Target, a putative bacterial pre-16S rRNA nuclease: MRILGIDYGDKKIGLAFGDSTAHVAVPLEVIRNEGDVTIEALVRRMEEEDIDRVVVGVPLPQGNHSSVQLEKTRKFIATLAHAAPVPVAEEDESFTSVESVRLQQEFNAQADEDALAAMLIVQSYIDQDC

Starting design, an 86-residue minibinder: SFKLEKLKKKKEELKKLANESKDEEMKRDVNVLLDMVFDSFEKGRKTSVRAEIKMGYLKIRKFEKESPEIAEKALELLEELEEVAQ

Co-folded model of the target and the binder:
Amino acid sequence: MRILGIDYGDKKIGLAFGDSTAHVAVPLEVIRNEGDVTIEALVRRMEEEDIDRVVVGVPLPQGNHSSVQLEKTRKFIATLAHAAPVPVAEEDESFTSVESVRLQQEFNAQADEDALAAMLIVQSYIDQDC
Amino acid sequence: SFKLEKLKKKKEELKKLANESKDEEMKRDVNVLLDMVFDSFEKGRKTSVRAEIKMGYLKIRKFEKESPEIAEKALELLEELEEVAQ
């Protein structure tokens, strides 16, 4: 299954690719968040790259203050899911596995932090479905 | 297309060499990763091809000390494919 991972932000969106059969997740790039223009670009990317599923990281609350960011993220997910030709899933952004730490260390000097966050989102999703 | 066919032959020869090894992780990386990269290239998945080649460099370098001939051939194959993909 070919997976596009998304780390949503107000100004920037991190992108990653994963393959659940090969058990790989890699950072792709960071793009600007330009509203509908960005939604259209993501949908085009899904078609061009034969994406089977999109996974968006959500900042689940751990007591307080994350509700505003969660609302923004879920609004983005709803807009994307309406336009996307494939399912859009949420993934909790909690990454404490040894594999997630190892991947972050391997790519840390070579990729943008937002793209690395998207990679960890995809890796977490792949790990739960294996 | 002549170049791609030659690279696919090199890939199959390398897989055959790797399959003689007892190193299961190296065999998986050579067999699965290289097939995935070539499939993405043939299907025109430009962004995926670049990301998958980068992952290939990282995974293959892990066995450079244990299997230097296989690692060298695999890295060379990824470099040649990267040049064709541009």

The site has a nonpolar stretch on the target's strands, including Phe17, Val24, Val26 and Leu28. The target's charged Arg2, Glu49 and Asp50 lie to one side, and a helix carrying Arg102, Leu103, Glu106 and Phe107 lies to the other. The binder spans this surface with helix 3, joined by helix 2 and the loop between them. Nothing here is measured: all structures and effects on binding are computed predictions.

## Candidate 1: R45Y and A51W

The starting design is the first reference. Its loop residue Arg45 forms a salt bridge with target Asp50 and rests against Arg2 and Glu49, while its Ala51, in helix 3, touches target Val26. Together the mutations are predicted to be harmless but bring no gain, and neither is kept. Tyr45 hydrogen-bonds to Asp50, and Trp51 spreads over target Val26, Pro27, Leu28, Phe107 and Ala111. The added nonpolar contact may offset the lost salt bridge.

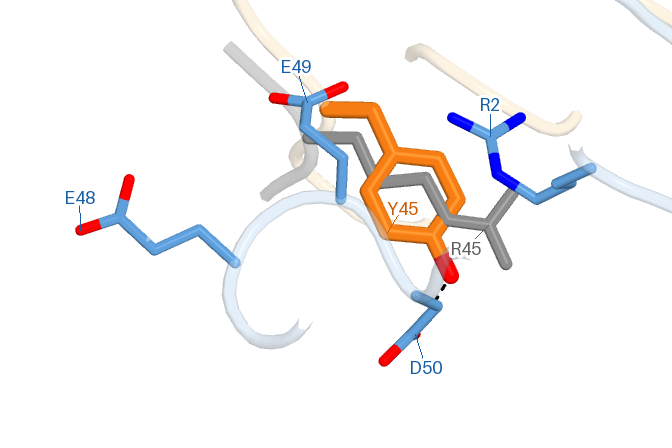
R45Y near target Arg2, Glu49 and Asp50, with the old side chain gray, the new one orange and target residues blue. These views use one predicted model apiece and draw its polar contacts as dashes; the description keeps to bonds found in a majority of the models.

## Candidate 2: K43E and E52P

Binder Lys43, in helix 2, grazes target Asp50, and Glu52, in helix 3, lies against target Phe17. The pair is predicted to diminish binding, so the reference stays. The binder can no longer be placed reliably. Proline may disrupt the helix and glutamate may repel Asp50, but their effects cannot be separated.

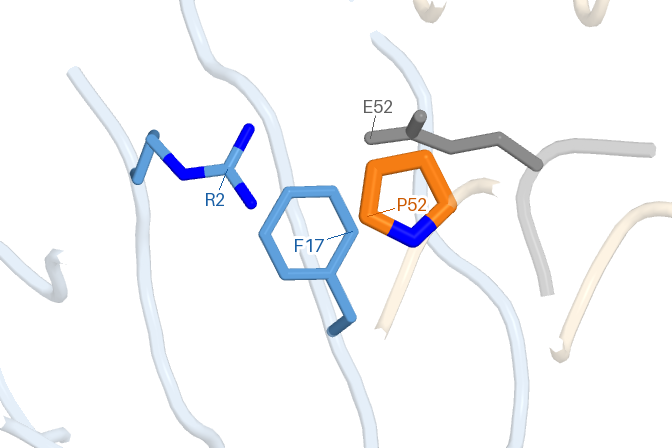
The site of E52P, with target Arg2 and Phe17.

## Candidate 3: K62Y

Lys62, in binder helix 3, pairs with target Glu106 but also sits near the positive Arg102. Predicted affinity holds about level, and the mutation is set aside. Tyrosine leans on the same target residues, so relief from repulsion perhaps balances the loss of the salt bridge.

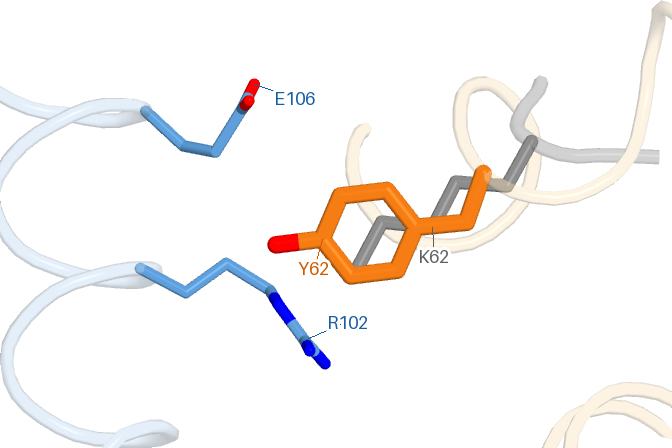
K62Y beside target Arg102 and Glu106.

## Candidate 4: K54M

Binder Lys54, in helix 3, has no lasting contact with the target. With methionine here, the modelled interaction gets much stronger, and this becomes the reference. Met54 meets target Val26 and the binder shifts: its Ala51 moves from Val26 to Phe17, its Met55 gains Phe17 and Gly18, and helix 2 gives up some contact. A flexible, uncharged side chain probably suits the nonpolar strand surface and lets helix 3 settle against it.

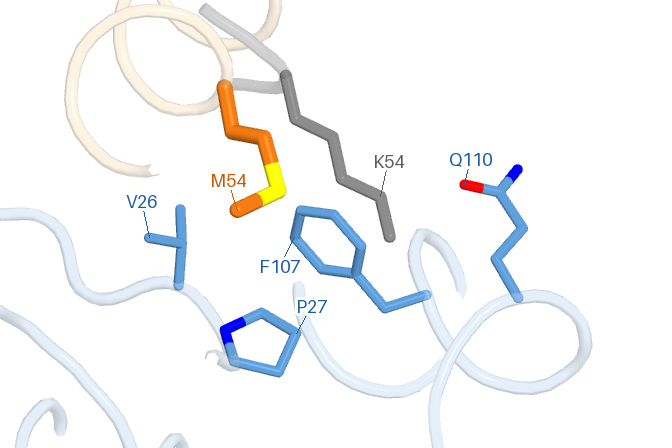
K54M with target Val26, Pro27 and Phe107.

## Candidate 5: E52D

In the new reference, binder Glu52 both touches target Phe17 and forms a salt bridge with Arg2. Shortening it is predicted to be very harmful, and glutamate stays. Asp52 retains the salt bridge but no longer reaches Phe17, which suggests that side-chain length matters here as well as charge.

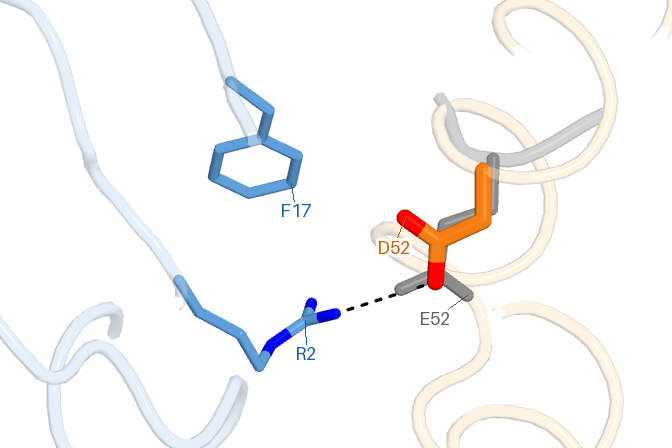
E52D next to target Arg2 and Phe17.

## Candidate 6: R45K and R61K

Binder Arg45 pairs with target Asp50 and lies against Arg2 and Glu49; binder Arg61, in helix 3, pairs with target Glu106. This candidate is predicted to bind more weakly and is dropped. The lysines preserve those salt bridges, but Lys45 stops packing against Arg2 while remaining near its charge, and binder Glu52 leaves target Phe17. The lost packing may explain the decline, though neither mutation is isolated.

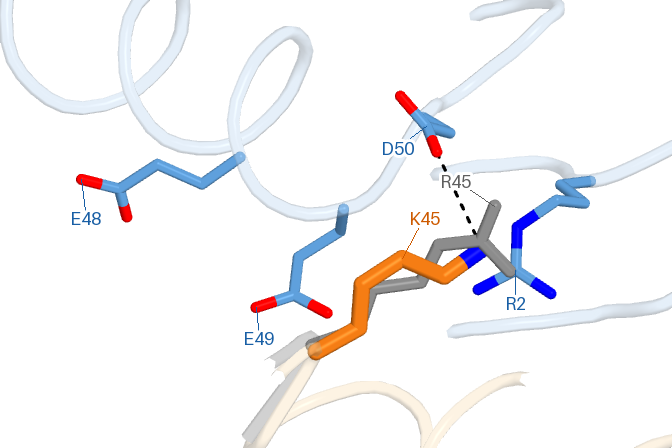
R45K among target Arg2, Glu49 and Asp50.

## Candidate 7: R45Y

Binder Arg45, the salt-bridge partner of target Asp50, now changes alone. Predicted affinity falls sharply, and the reference stands. Tyrosine offers Asp50 only a hydrogen bond, the binder shifts, and its Glu52 loses the salt bridge to target Arg2. The charge pair with Asp50 seems to anchor this end. Candidate 1 tolerates the same mutation, possibly because of its Trp51 or its different seating.

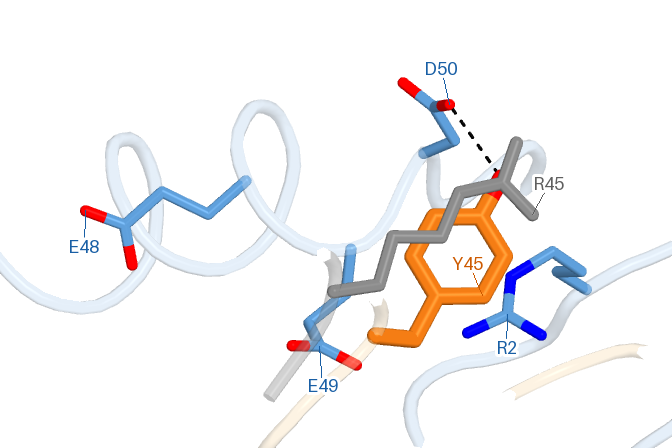
R45Y with target Arg2, Glu49 and Asp50.

## Candidate 8: M54W and R61H

Binder Met54 rests on target Val26, and binder Arg61 pairs with target Glu106. The modelled interaction gets far weaker, so both mutations are discarded. Trp54 leaves Val26 for target Phe107 and Gln110, while His61 finds no stable partner. The ring may be too bulky for methionine's place, but the missing salt bridge could also contribute.

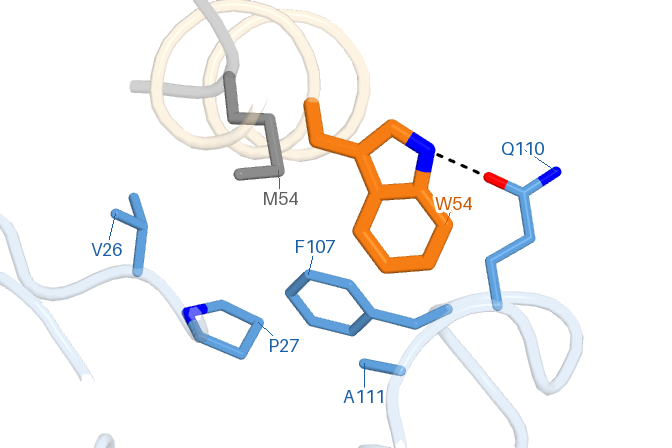
M54W near target Val26, Phe107 and Gln110.

## Candidate 9: S48D

Ser48, early in binder helix 3, hydrogen-bonds to target Arg2 and Glu49. Aspartate is predicted to diminish binding greatly and is not adopted. No trustworthy arrangement of the complex emerges. A plausible cause is that it replaces a small hydrogen-bond donor with a negative charge beside Glu49.

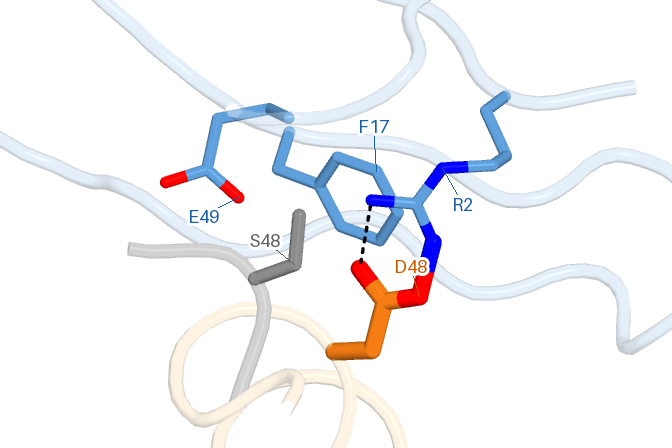
The site of S48D, with target Arg2, Phe17 and Glu49.

## Candidate 10: T47R

Binder Thr47, at the start of helix 3, touches target Leu28 and Glu49, with a backbone hydrogen bond to the latter. The mutant is predicted to bind much more weakly, and threonine remains. Arg47 gains salt bridges to target Glu29 and Glu48, but leaves Leu28 and approaches the target's own Arg45. Binder Arg61 also loses its salt bridge to target Glu106. Those losses and the repulsion apparently outweigh the new charge pairs.

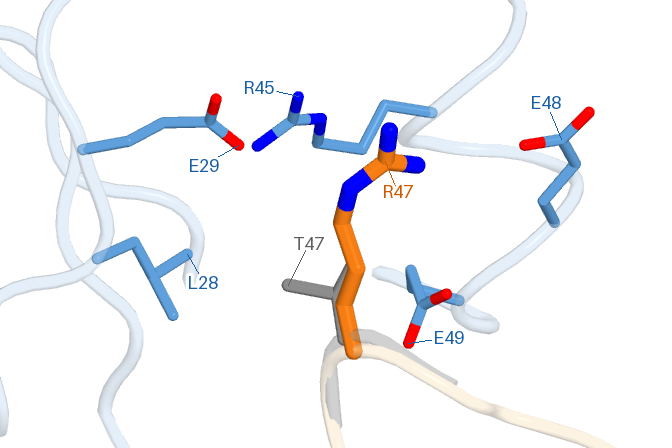
T47R among target Leu28, Glu29, Arg45, Glu48 and Glu49.

## Candidate 11: R50D

Arg50, in binder helix 3, only brushes target Leu28. Reversing its charge is predicted to be very harmful, and the reference is unchanged. Asp50 makes no persistent contact, so the contacts do not explain the result. Repulsion from target Glu29 or a less stable helix are possibilities.

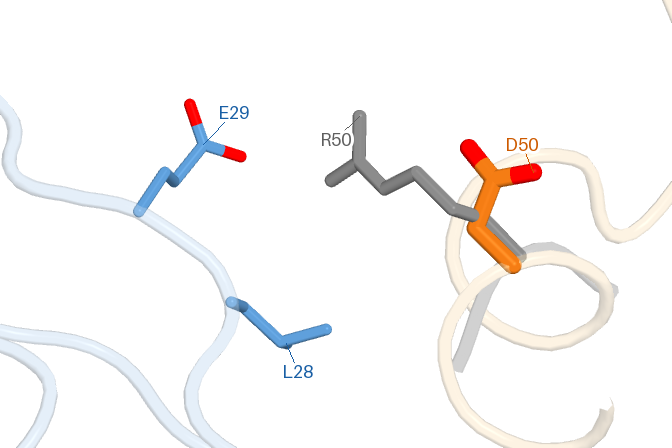
R50D near target Leu28 and Glu29.

## Candidate 12: K62Y

In the reference carrying Met54, binder Lys62 sits near target Arg102 and has no salt bridge to Glu106. Predicted affinity rises with tyrosine, and K62Y joins K54M in the reference. Tyr62 lies against target Leu103, binder Tyr57 gains target Phe107, and binder Val32 and Leu33 reach target Ala22, although binder Arg61 loses its salt bridge. The difference from candidate 3 is probably context: here lysine has no charge pair to give up, and the ring finds a nonpolar partner.

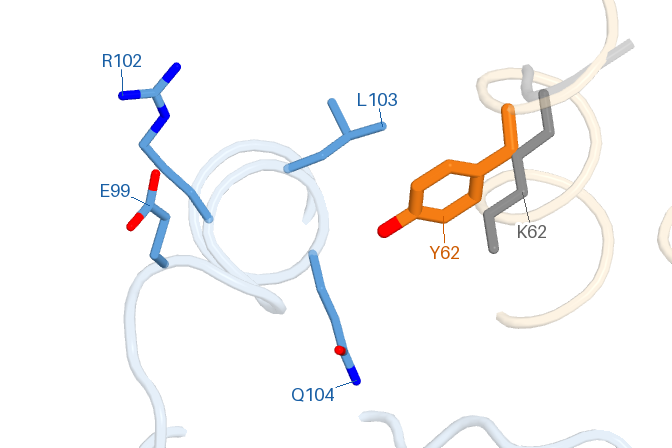
K62Y with target Arg102, Leu103 and Gln104.

## Candidate 13: M55F and L58P

In binder helix 3, Met55 covers target Phe17, Gly18, Val24 and Val26, while Leu58 meets target Leu103, Gln104 and Phe107. The modelled interaction weakens greatly, and neither mutation is kept. The binder shifts, leaving Phe55 on Val26 and Phe107, and Pro58 on Glu106 and Phe107. Proline likely distorts the helix, and the rigid ring may fit poorly; either could be responsible.

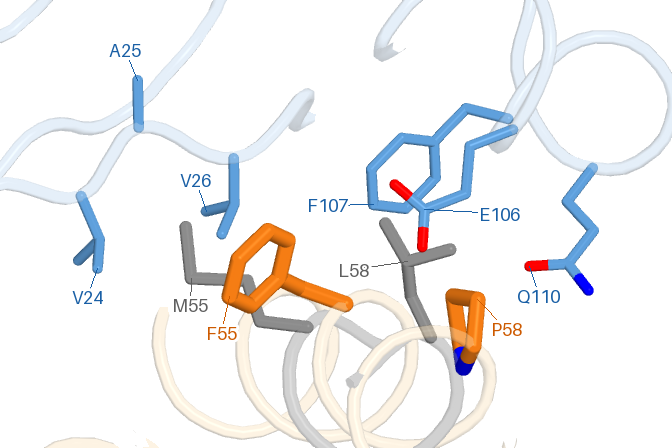
M55F and L58P near target Val24, Val26, Glu106 and Phe107, with the old binder laid onto the new pose.

## Candidate 14: M55A

Binder Met55, lying across target Phe17, Gly18, Val24 and Val26, is now changed alone. Alanine is predicted to diminish binding severely, so methionine stays. Ala55 reaches only Val24, and binder Tyr57 and Leu58 lose contact with target Phe107 and Gln104, respectively. The long side chain appears to fill the centre of the interface.

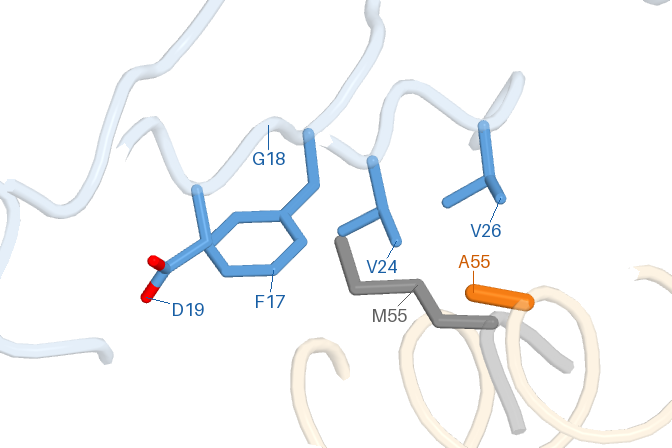
M55A with target Phe17, Gly18, Val24 and Val26.

## Candidate 15: R28Y and R61K

Arg28, in binder helix 2, makes only glancing contact with target Thr21 and His23, and binder Arg61 now rests on target Phe107. The pair is predicted to boost binding, and both enter the reference. Tyr28 hydrogen-bonds to the backbone of Thr21, Lys61 stays on Phe107, and binder Leu33 leaves target Ala22. The new hydrogen bond may contribute, but neither mutation is tested alone, so the gain belongs to the pair.

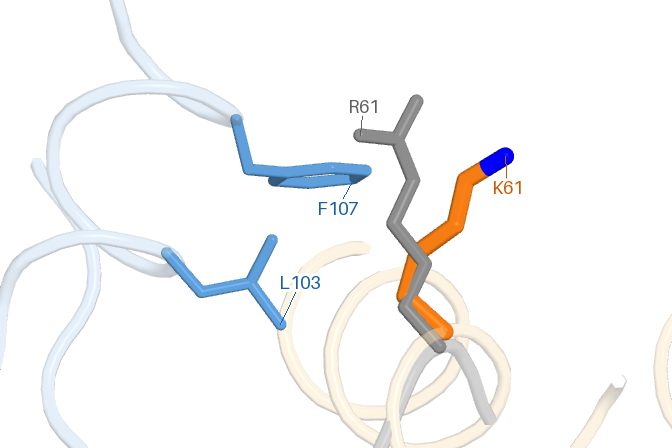
R61K beside target Leu103 and Phe107.

## Candidate 16: M54F

Binder Met54 now touches target Val26 and Pro27. With phenylalanine, predicted affinity falls steeply, and the mutation is dropped. Phe54 leaves the strand for target Phe107, which binder Tyr57 no longer touches. Tryptophan moves similarly in candidate 8, suggesting that this position needs a flexible chain that fits against Val26, and that hydrophobicity alone is insufficient.

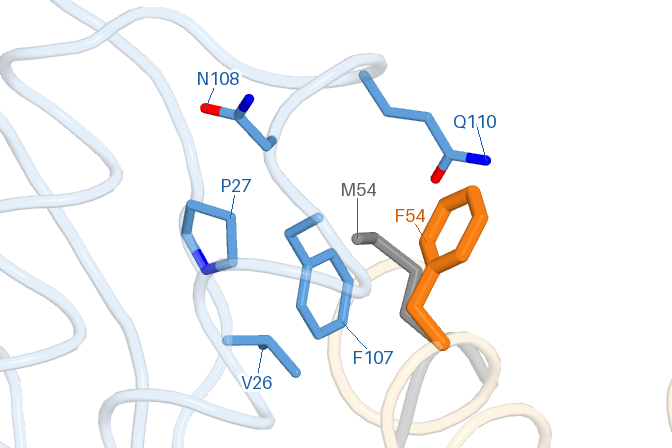
M54F near target Val26, Pro27 and Phe107.

## Candidate 17: E52R

Binder Glu52 still pairs with target Arg2 and lies along Phe17. The arginine variant is predicted to bind far more weakly and is not carried forward. Its placement is too uncertain to read contacts from, but the mutation likely turns attraction to Arg2 into repulsion.

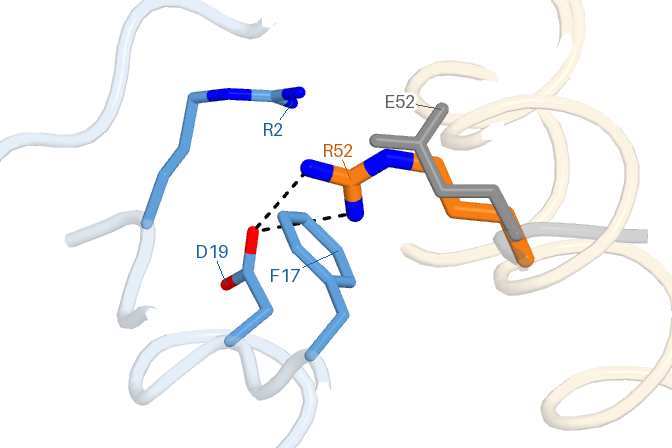
The site of E52R, with target Arg2, Phe17 and Asp19.

## Candidate 18: M36R

Met36, in binder helix 2, sits against target Asp19 and Ala22. The mutation is predicted to be harmful, and the reference holds. Arg36 forms a salt bridge with Asp19 but loses Ala22 and comes near target Arg2. Repulsion and lost nonpolar contact probably cost more than the salt bridge returns.

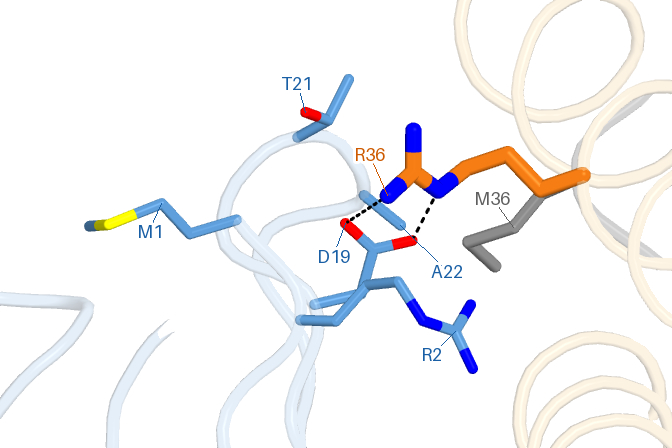
M36R among target Arg2, Asp19 and Ala22.

## The final design

Candidate 15 is the best overall. It carries R28Y, K54M, R61K and K62Y, has a confidently modelled interface, and is predicted to bind much more tightly than the starting design.

Final sequence: SFKLEKLKKKKEELKKLANESKDEEMKYDVNVLLDMVFDSFEKGRKTSVRAEIMMGYLKIKYFEKESPEIAEKALELLEELEEVAQ

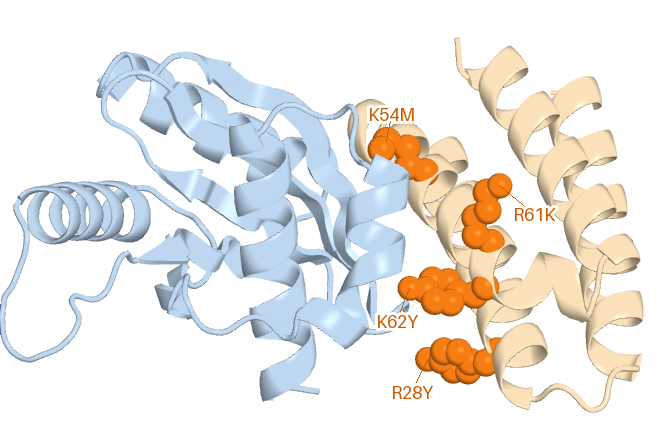
The whole final complex, with the target pale blue, the binder pale orange and side chains that differ from the start as orange spheres.

## What this target wants

The predictions favor a continuous helix with flexible nonpolar side chains facing the target's strands: binder Met54 on Val26 and Pro27, and binder Met55 across Phe17, Gly18, Val24 and Val26. Further along, binder Tyr57, Leu58, Lys61 and Tyr62 cover the target helix around Leu103 and Phe107, with Tyr62 predicted to help only once Met54 is present. From helix 2, binder Tyr28 offers a hydrogen bond to target Thr21, and Met36 offers uncharged packing against target Ala22.

At the charged end, the predictions favor closely matched polar partners: binder Arg45 for target Asp50, a small hydroxyl at binder position 48 for target Arg2 and Glu49, and binder Glu52, long enough to reach both target Arg2 and Phe17. They also favor retaining binder Thr47 and Arg50.

They argue against aromatic rings at binder position 54, a small residue at 55, aspartate at 48, 50 or 52, and probably proline within helix 3. New arginines at 36, 47 or 52 are also disfavored: near the target's own positive charges, even an added salt bridge can come with weaker predicted binding.